Mutations in a minibinder designed against an Imm50 family immunity protein

The target is an Imm50 family immunity protein from Streptomyces lavendulocolor.

Target sequence: MGESDWTAILRSAEILRDAYPTPPDPSECTLQYFQIDEREASVTVGFETLQLPSHPPADWEGKRYNTVEFYLRFTNVKRLRVVGWDFTIRNAEVSVSRSDEGIQVALASEGSHIQFAANQCLVPRMRSYLSAQE

Starting binder sequence: MIIYVGGKEILPLELSPNSDLEIEIELVLPKEDLAEVAEEIVKYAEENGIPFTAPLEPEDDTWEIKMKNKTIILKAR

Here is the predicted structure of the unmutated complex.
Amino acid sequence: MGESDWTAILRSAEILRDAYPTPPDPSECTLQYFQIDEREASVTVGFETLQLPSHPPADWEGKRYNTVEFYLRFTNVKRLRVVGWDFTIRNAEVSVSRSDEGIQVALASEGSHIQFAANQCLVPRMRSYLSAQE
Amino acid sequence: MIIYVGGKEILPLELSPNSDLEIEIELVLPKEDLAEVAEEIVKYAEENGIPFTAPLEPEDDTWEIKMKNKTIILKAR
């Protein structure tokens, strides 16, 4: 199963794994952010989930929230290809796996895809907030 | 730079004249926004000293902007 194993390859993922015994599957999250920074050879992808952590960080104690946001930052990116990406895409099948050549990343939605390789993946930030619900 | 469509941010994108990172980006945009986004990318490349080639007008609703190790393609939705 890729869901529970996808964070095993992360270098600094304690913030996410400590809060979630089973981390959210990025394929079930809302894709809210995608950034390319060639100067740093980095790609950053942001996800939003309504799956609340069973072990939230201590500094969230007493906080009212219904939404969690986390980011994946990939470093030393290689061979970045974005094919047919539509800015309205908010859900994608996300694959993050390790190979002999580093971390392989793919995001795909209905014939559109993003793919690249990277040396490391970090979780630089996770935060919680209230968002409008219907 | 930040690529906008209809005033909405769709892609923060920073490029470098000094990188050998291979990048190929194909974005699908509303047809009415192609020229404006292409002009913004060209302006950004000029401001950052990134050599490029680009056609004077779209070909089959497609703009291709080529640089040393990167290509940006804008296609009509």

All structures and outcomes described here are computed predictions, and none has been measured in an experiment.

1. The starting design is the initial reference, against which a variant is compared. L11S/R77E replaces binder Leu11, which rests against target Phe34 and Ile36, and binder Arg77, which forms a salt bridge with target Asp86. When the pair is introduced, predicted binding declines sharply, and the reference stands. The variant cannot be placed reliably on the target. Serine probably gives up hydrophobic contact and glutamate may repel Asp86, but the two effects cannot be separated.

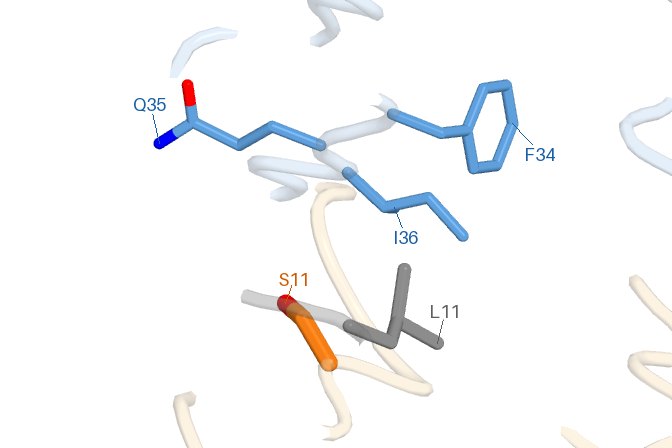
L11S laid onto the earlier design's pose, with the old side chain gray, the new one orange, and target Phe34, Gln35 and Ile36 blue. In every panel, a dashed line is a polar contact in that particular model; the discussion ignores those that don't recur across predictions.

2. I23V shortens binder Ile23, a strand 3 residue lying against target Glu38 and Leu80. Computed against the reference, the outcome is strongly negative for binding, and the mutation is dropped. No dependable bound arrangement emerges. Valine keeps the branching that suits a strand but has one carbon fewer, which suggests that this site needs the full reach of isoleucine.

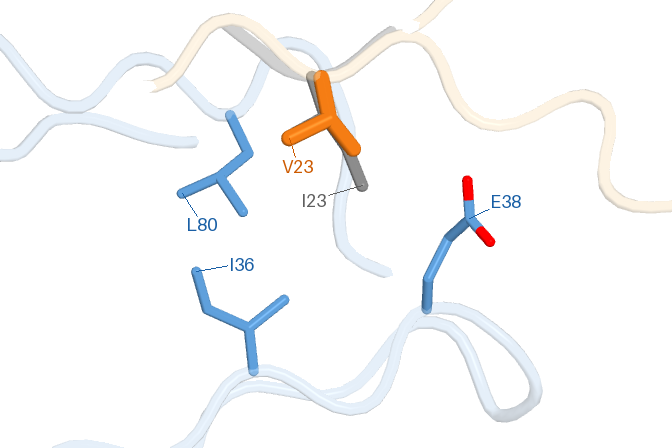
I23V with target Ile36, Glu38 and Leu80.

3. E24A/V28L alters binder strand 3, where Glu24 forms a salt bridge with target Arg81 and Val28 touches target Gly84. This variant is predicted to be a weaker binder than the reference and is not kept. Both positions retain their backbone hydrogen bonds, and Leu28 still meets Gly84. Ala24 touches Arg81 without pairing with its charge, while binder Leu21 loses contact with target Val77 and Lys78. The missing salt bridge is a plausible cause, although Leu28 may contribute.

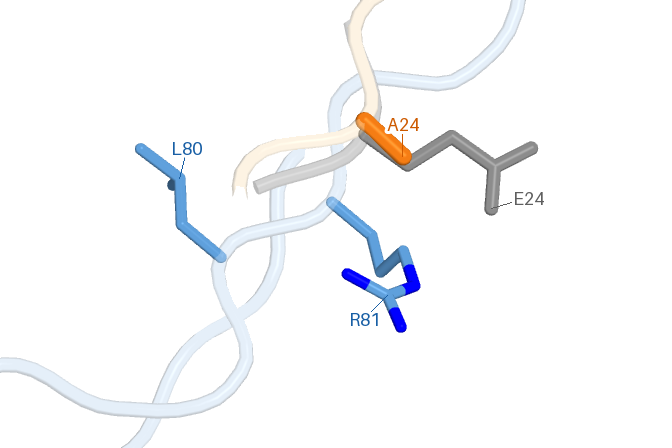
E24A with target Leu80 and Arg81.

4. P12Y replaces binder Pro12 in strand 2, which contacts target Tyr33 and Gln35 and shares a backbone hydrogen bond with Ile36. With this mutation, modelled binding improves, and the variant becomes the reference. Tyr12 keeps the Gln35 contact and the Ile36 bond and adds a backbone hydrogen bond to target Phe34. Binder Val28 also gains contact with target Trp85 and Asp86. Proline lacks an amide hydrogen, so the benefit may come more from extended strand pairing than from the tyrosine ring.

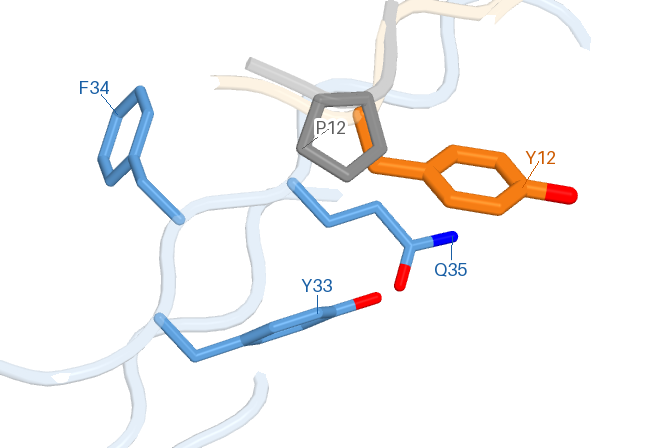
P12Y with target Tyr33, Phe34 and Gln35.

5. L15F enlarges binder Leu15, a loop residue that only grazes target Glu38 and Arg39. Relative to the reference, the computed effect on binding is negative, so leucine stays. Phe15 remains just as peripheral. Elsewhere, binder Val5, Pro30 and Arg77 gain contact with target Phe87 as Leu27 loses it, and binder Leu11 and Lys70 no longer lie against target Ile36 and Glu38, respectively. The ring may shift the binder's seating without adding a useful interaction.

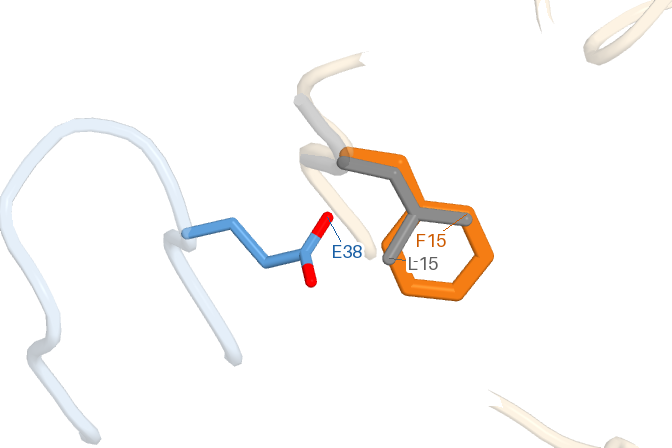
L15F with target Glu38.

6. V28I extends binder Val28, which lies along target Gly84, Trp85 and Asp86 and bonds to the backbone of Trp85. The variant is expected to bind about as well as the reference, which is retained. Ile28 reproduces the same contacts. Both side chains are beta-branched and suit a strand, and the extra carbon apparently finds little to engage.

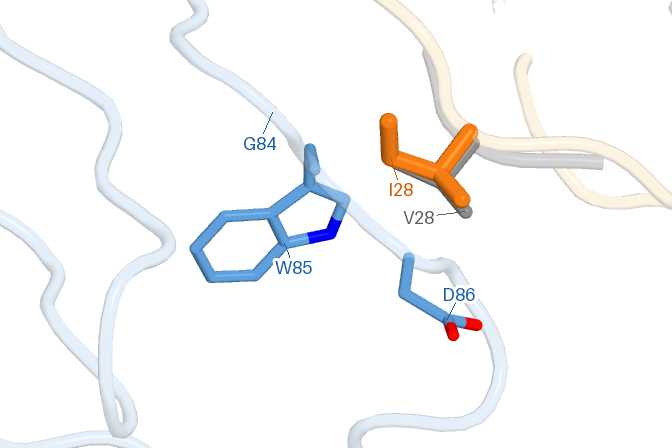
V28I with target Gly84, Trp85 and Asp86.

7. E9I/L27I changes binder Glu9 in strand 2, in marginal contact with target Tyr33, and binder Leu27 in strand 3, which touches target Phe87. When both mutations enter the reference, predicted binding improves, and they are carried forward. Ile9 has no persistent target contact, Ile27 still meets Phe87, and binder Tyr12 now reaches Tyr33. Isoleucine favors strand geometry and may steady both binding strands, but neither mutation can be credited alone.

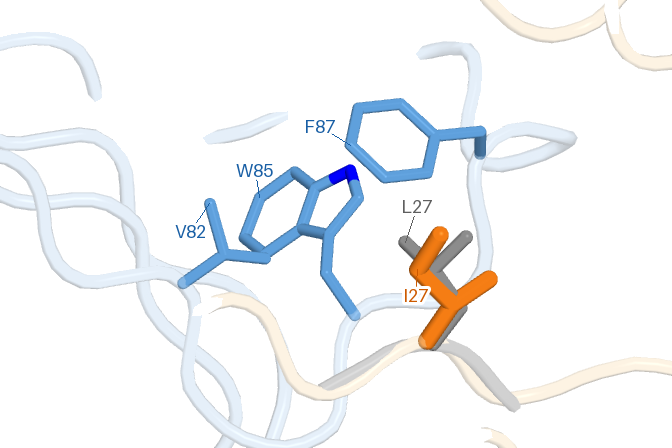
L27I with target Val82, Trp85 and Phe87.

8. L15I/E22R changes two binder loop residues: Leu15, at the fringe of target Glu38 and Arg39, and Glu22, whose backbone bonds to that of target Leu80. The computed comparison with the reference is strongly negative for binding, and the pair is discarded. The complex is too uncertain to assign contacts. Arg22 may be repelled by nearby target Lys78 and Arg79, though a beta-branched residue at position 15 could also strain the loop.

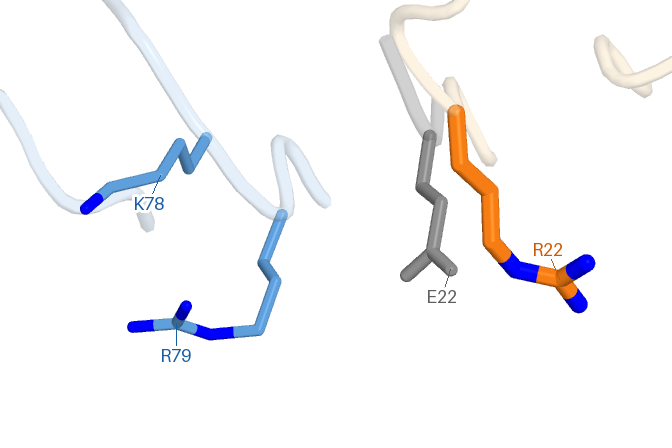
E22R with target Lys78 and Arg79.

9. L13Y/S19N replaces binder Leu13, which sits against target Ile36 from strand 2, and binder Ser19, a loop residue hydrogen-bonded to target Glu38. The variant is predicted to be a much weaker binder, leaving the reference unchanged. It adopts no well-defined position on the target. Tyrosine may be too bulky beside Ile36, or asparagine may spoil the short reach to Glu38; their separate effects are unknown.

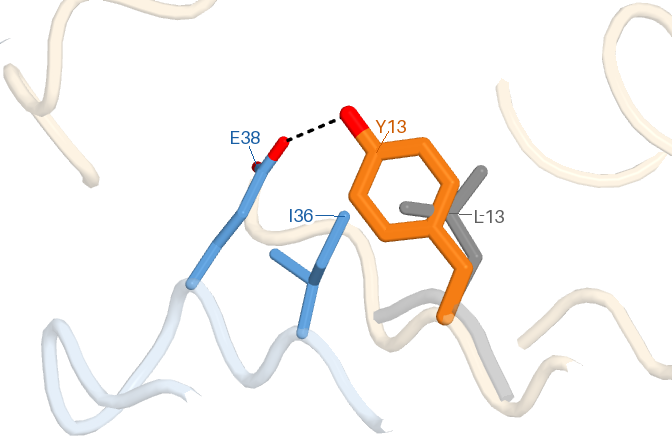
L13Y with target Ile36 and Glu38.

10. L11F puts an aromatic ring in place of binder Leu11, which now contacts target Phe34, Ile36 and Phe87. On its introduction, modelled binding declines, and leucine is retained. Phe11 touches both target phenylalanines but not Ile36, and the hydrogen bond from binder Asn69 to target Glu38 disappears. A flat ring seems to fit this hydrophobic patch less well than a branched aliphatic side chain.

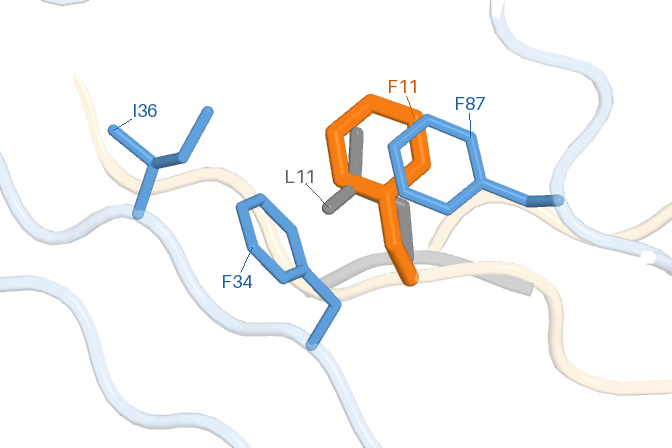
L11F with target Phe34, Ile36 and Phe87.

11. E26Y replaces binder Glu26 in strand 3, whose backbone pairs with target Val82, Gly84 and Trp85 and whose side chain hydrogen-bonds to the Gly84 backbone. Computed against the reference, the result is strongly negative for binding, and the mutation is not adopted. Tyr26 preserves the pairing and touches target Val83 and Gly84, but the side-chain bond is gone, as is that between binder Asn69 and target Glu38. The carboxylate probably anchors this target loop in a way the ring cannot.

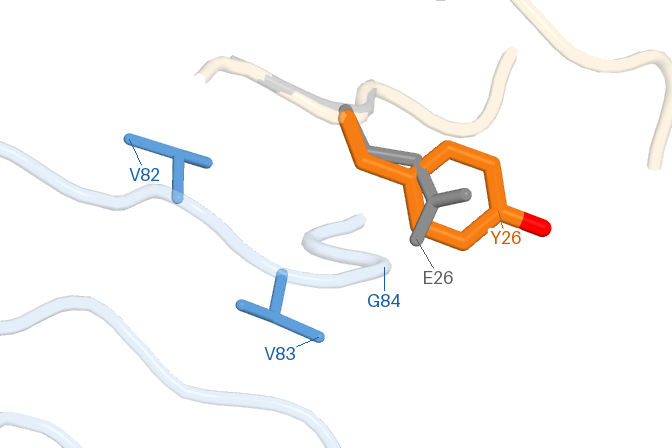
E26Y with target Val82, Val83 and Gly84.

12. E24L/N69Y changes binder Glu24, the charge partner of target Arg81, and binder loop residue Asn69, which hydrogen-bonds to target Glu38. This variant is expected to bind more weakly than the reference and is set aside. Leu24 keeps the backbone bonds to target Leu80 and Val82 without the salt bridge, and Tyr69 makes no lasting target contact. Together with variant 3, this suggests a role for the Glu24 charge, although neither variant isolates it.

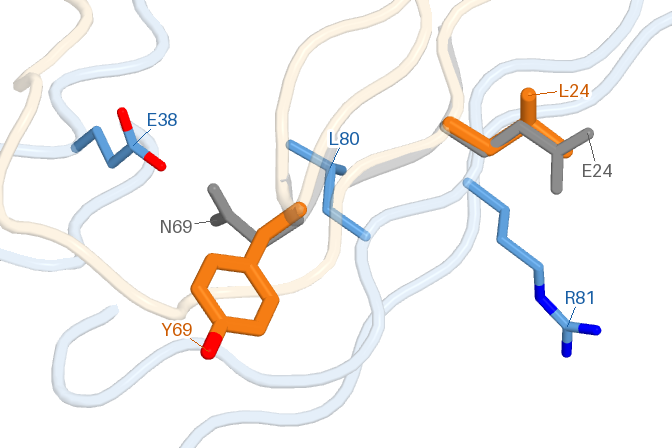
E24L/N69Y with target Glu38, Leu80 and Arg81.

13. V28I recurs, now in a reference containing E9I/L27I, where binder Val28 touches target Gly84 and Asp86 and bonds to the Trp85 backbone. When it is introduced, predicted binding holds roughly steady, and valine remains. Ile28 keeps these interactions and also leans against Trp85. The added contact appears to matter little, perhaps because this position contributes mainly through its backbone.

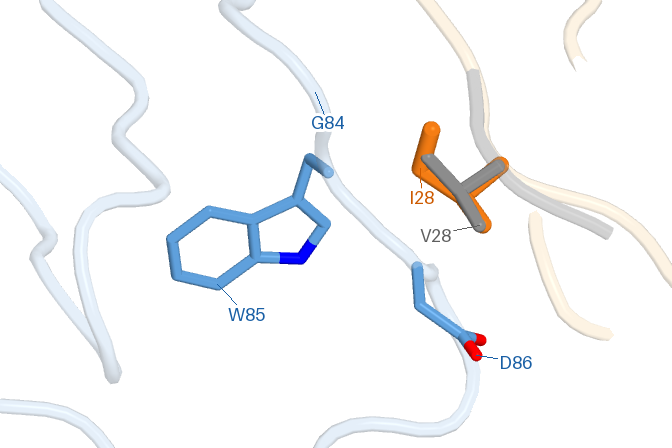
V28I beside target Gly84, Trp85 and Asp86.

14. E14Y replaces binder Glu14 in strand 2, which lies against target Asp37 and Arg39 and pairs with the backbone of Ile36 and Glu38. Compared with the reference, the computed outcome is positive for binding, and the variant becomes the new reference. Tyr14 retains all these interactions and also reaches target Gln35. The ring likely covers more of the target strand, and it removes a negative charge beside Asp37. The salt bridge between Glu14 and Arg39 in the starting design is already absent before this mutation.

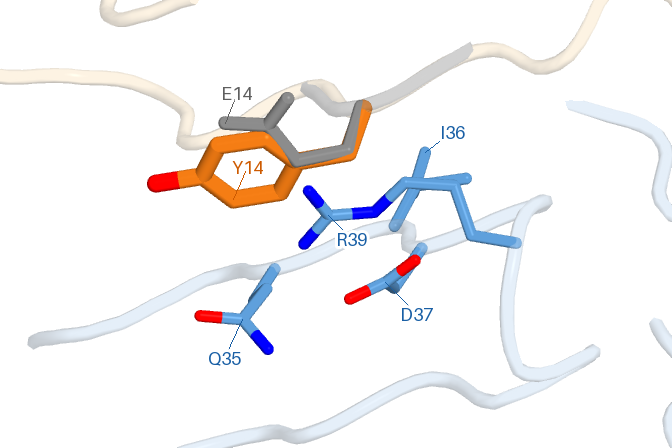
E14Y with target Gln35, Ile36, Asp37 and Arg39.

15. K70V replaces binder Lys70 in strand 5, which lies against target Glu38 and forms a salt bridge with it. The variant is modelled as a far weaker binder than the reference, so lysine is kept. Val70 scarcely reaches Glu38, which also loses its packing with binder Ser16 and its hydrogen bond with binder Asn69. New contacts from binder Leu15 to Glu38 and from binder Ile25 to target Ile36 do not compensate. Glu38 probably needs a countercharge when the binder surrounds it.

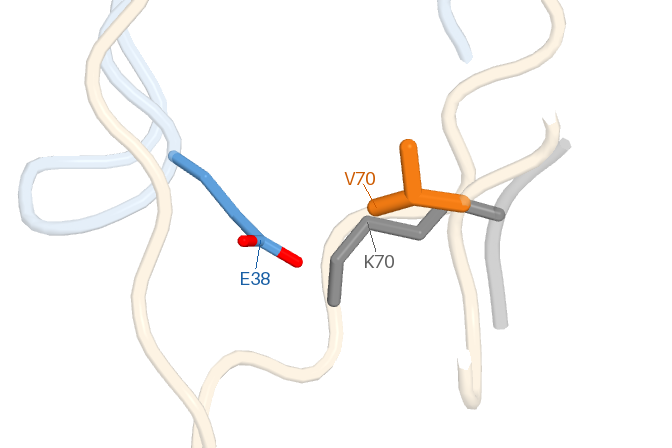
K70V with target Glu38.

16. L21F enlarges binder Leu21, a loop residue nestled among target Glu38, Ala41, Val77 and Lys78. When it is introduced into the reference, predicted binding declines, and the mutation is dropped. Phe21 trades the Lys78 contact for one with target Leu80, and binder Asn69 loses its hydrogen bond to Glu38. The larger ring may sit differently in this recess and disturb the neighboring polar contacts.

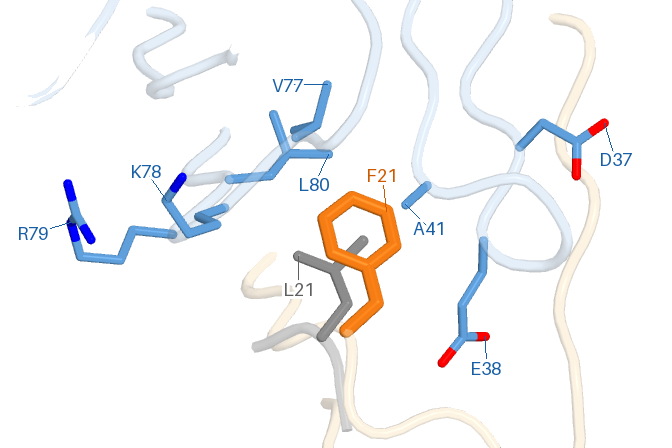
L21F with target Asp37, Glu38, Ala41, Val77, Lys78, Arg79 and Leu80.

The best design is variant 14, which carries E9I/P12Y/E14Y/L27I. It is predicted to bind far better than the starting design, and its interface is modelled with confidence.

Final binder sequence: MIIYVGGKIILYLYLSPNSDLEIEIEIVLPKEDLAEVAEEIVKYAEENGIPFTAPLEPEDDTWEIKMKNKTIILKAR

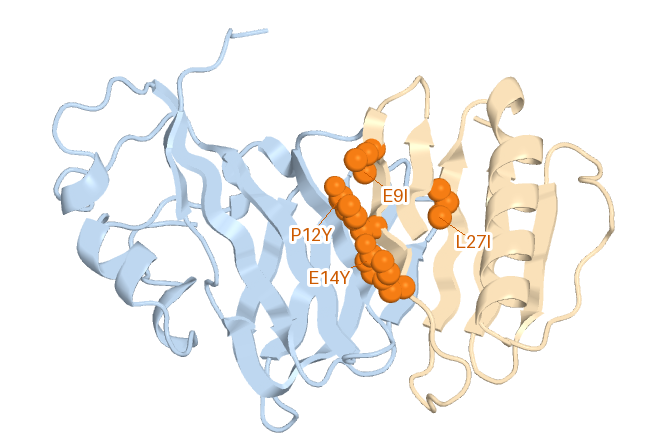
The final complex, with the target pale blue, the binder pale orange and the side chains that differ from the start as orange spheres.

The predictions favor a binder that pairs its backbone with two target segments: binder residues 12 and 14 along target Phe34 to Glu38, and binder residues 22 to 28 along target Leu80 to Trp85. Tyrosine is preferred to proline at position 12, where it supplies a backbone donor, and to glutamate at position 14, where it covers more surface. Binder Leu11, Leu13, Leu21, Ile23 and Ile27 present aliphatic side chains to a target surface that includes Phe34, Ile36, Val77, Leu80 and Phe87. Isoleucines at binder positions 9 and 27 are favored as a pair, and position 28 accepts valine or isoleucine.

Among polar contacts, the predictions favor binder Lys70 opposite target Glu38, accompanied by Ser16, Ser19 and Asn69, and binder Glu26 against the backbone of target Gly84. The salt bridges from binder Glu24 to target Arg81 and from binder Arg77 to target Asp86 also appear worth keeping, though that evidence comes only from paired mutations. The changes to avoid, by these predictions, are phenylalanine at binder positions 11, 15 or 21, shortening Ile23, and exchanging the polar interactions of Glu26 or Lys70 for packing alone.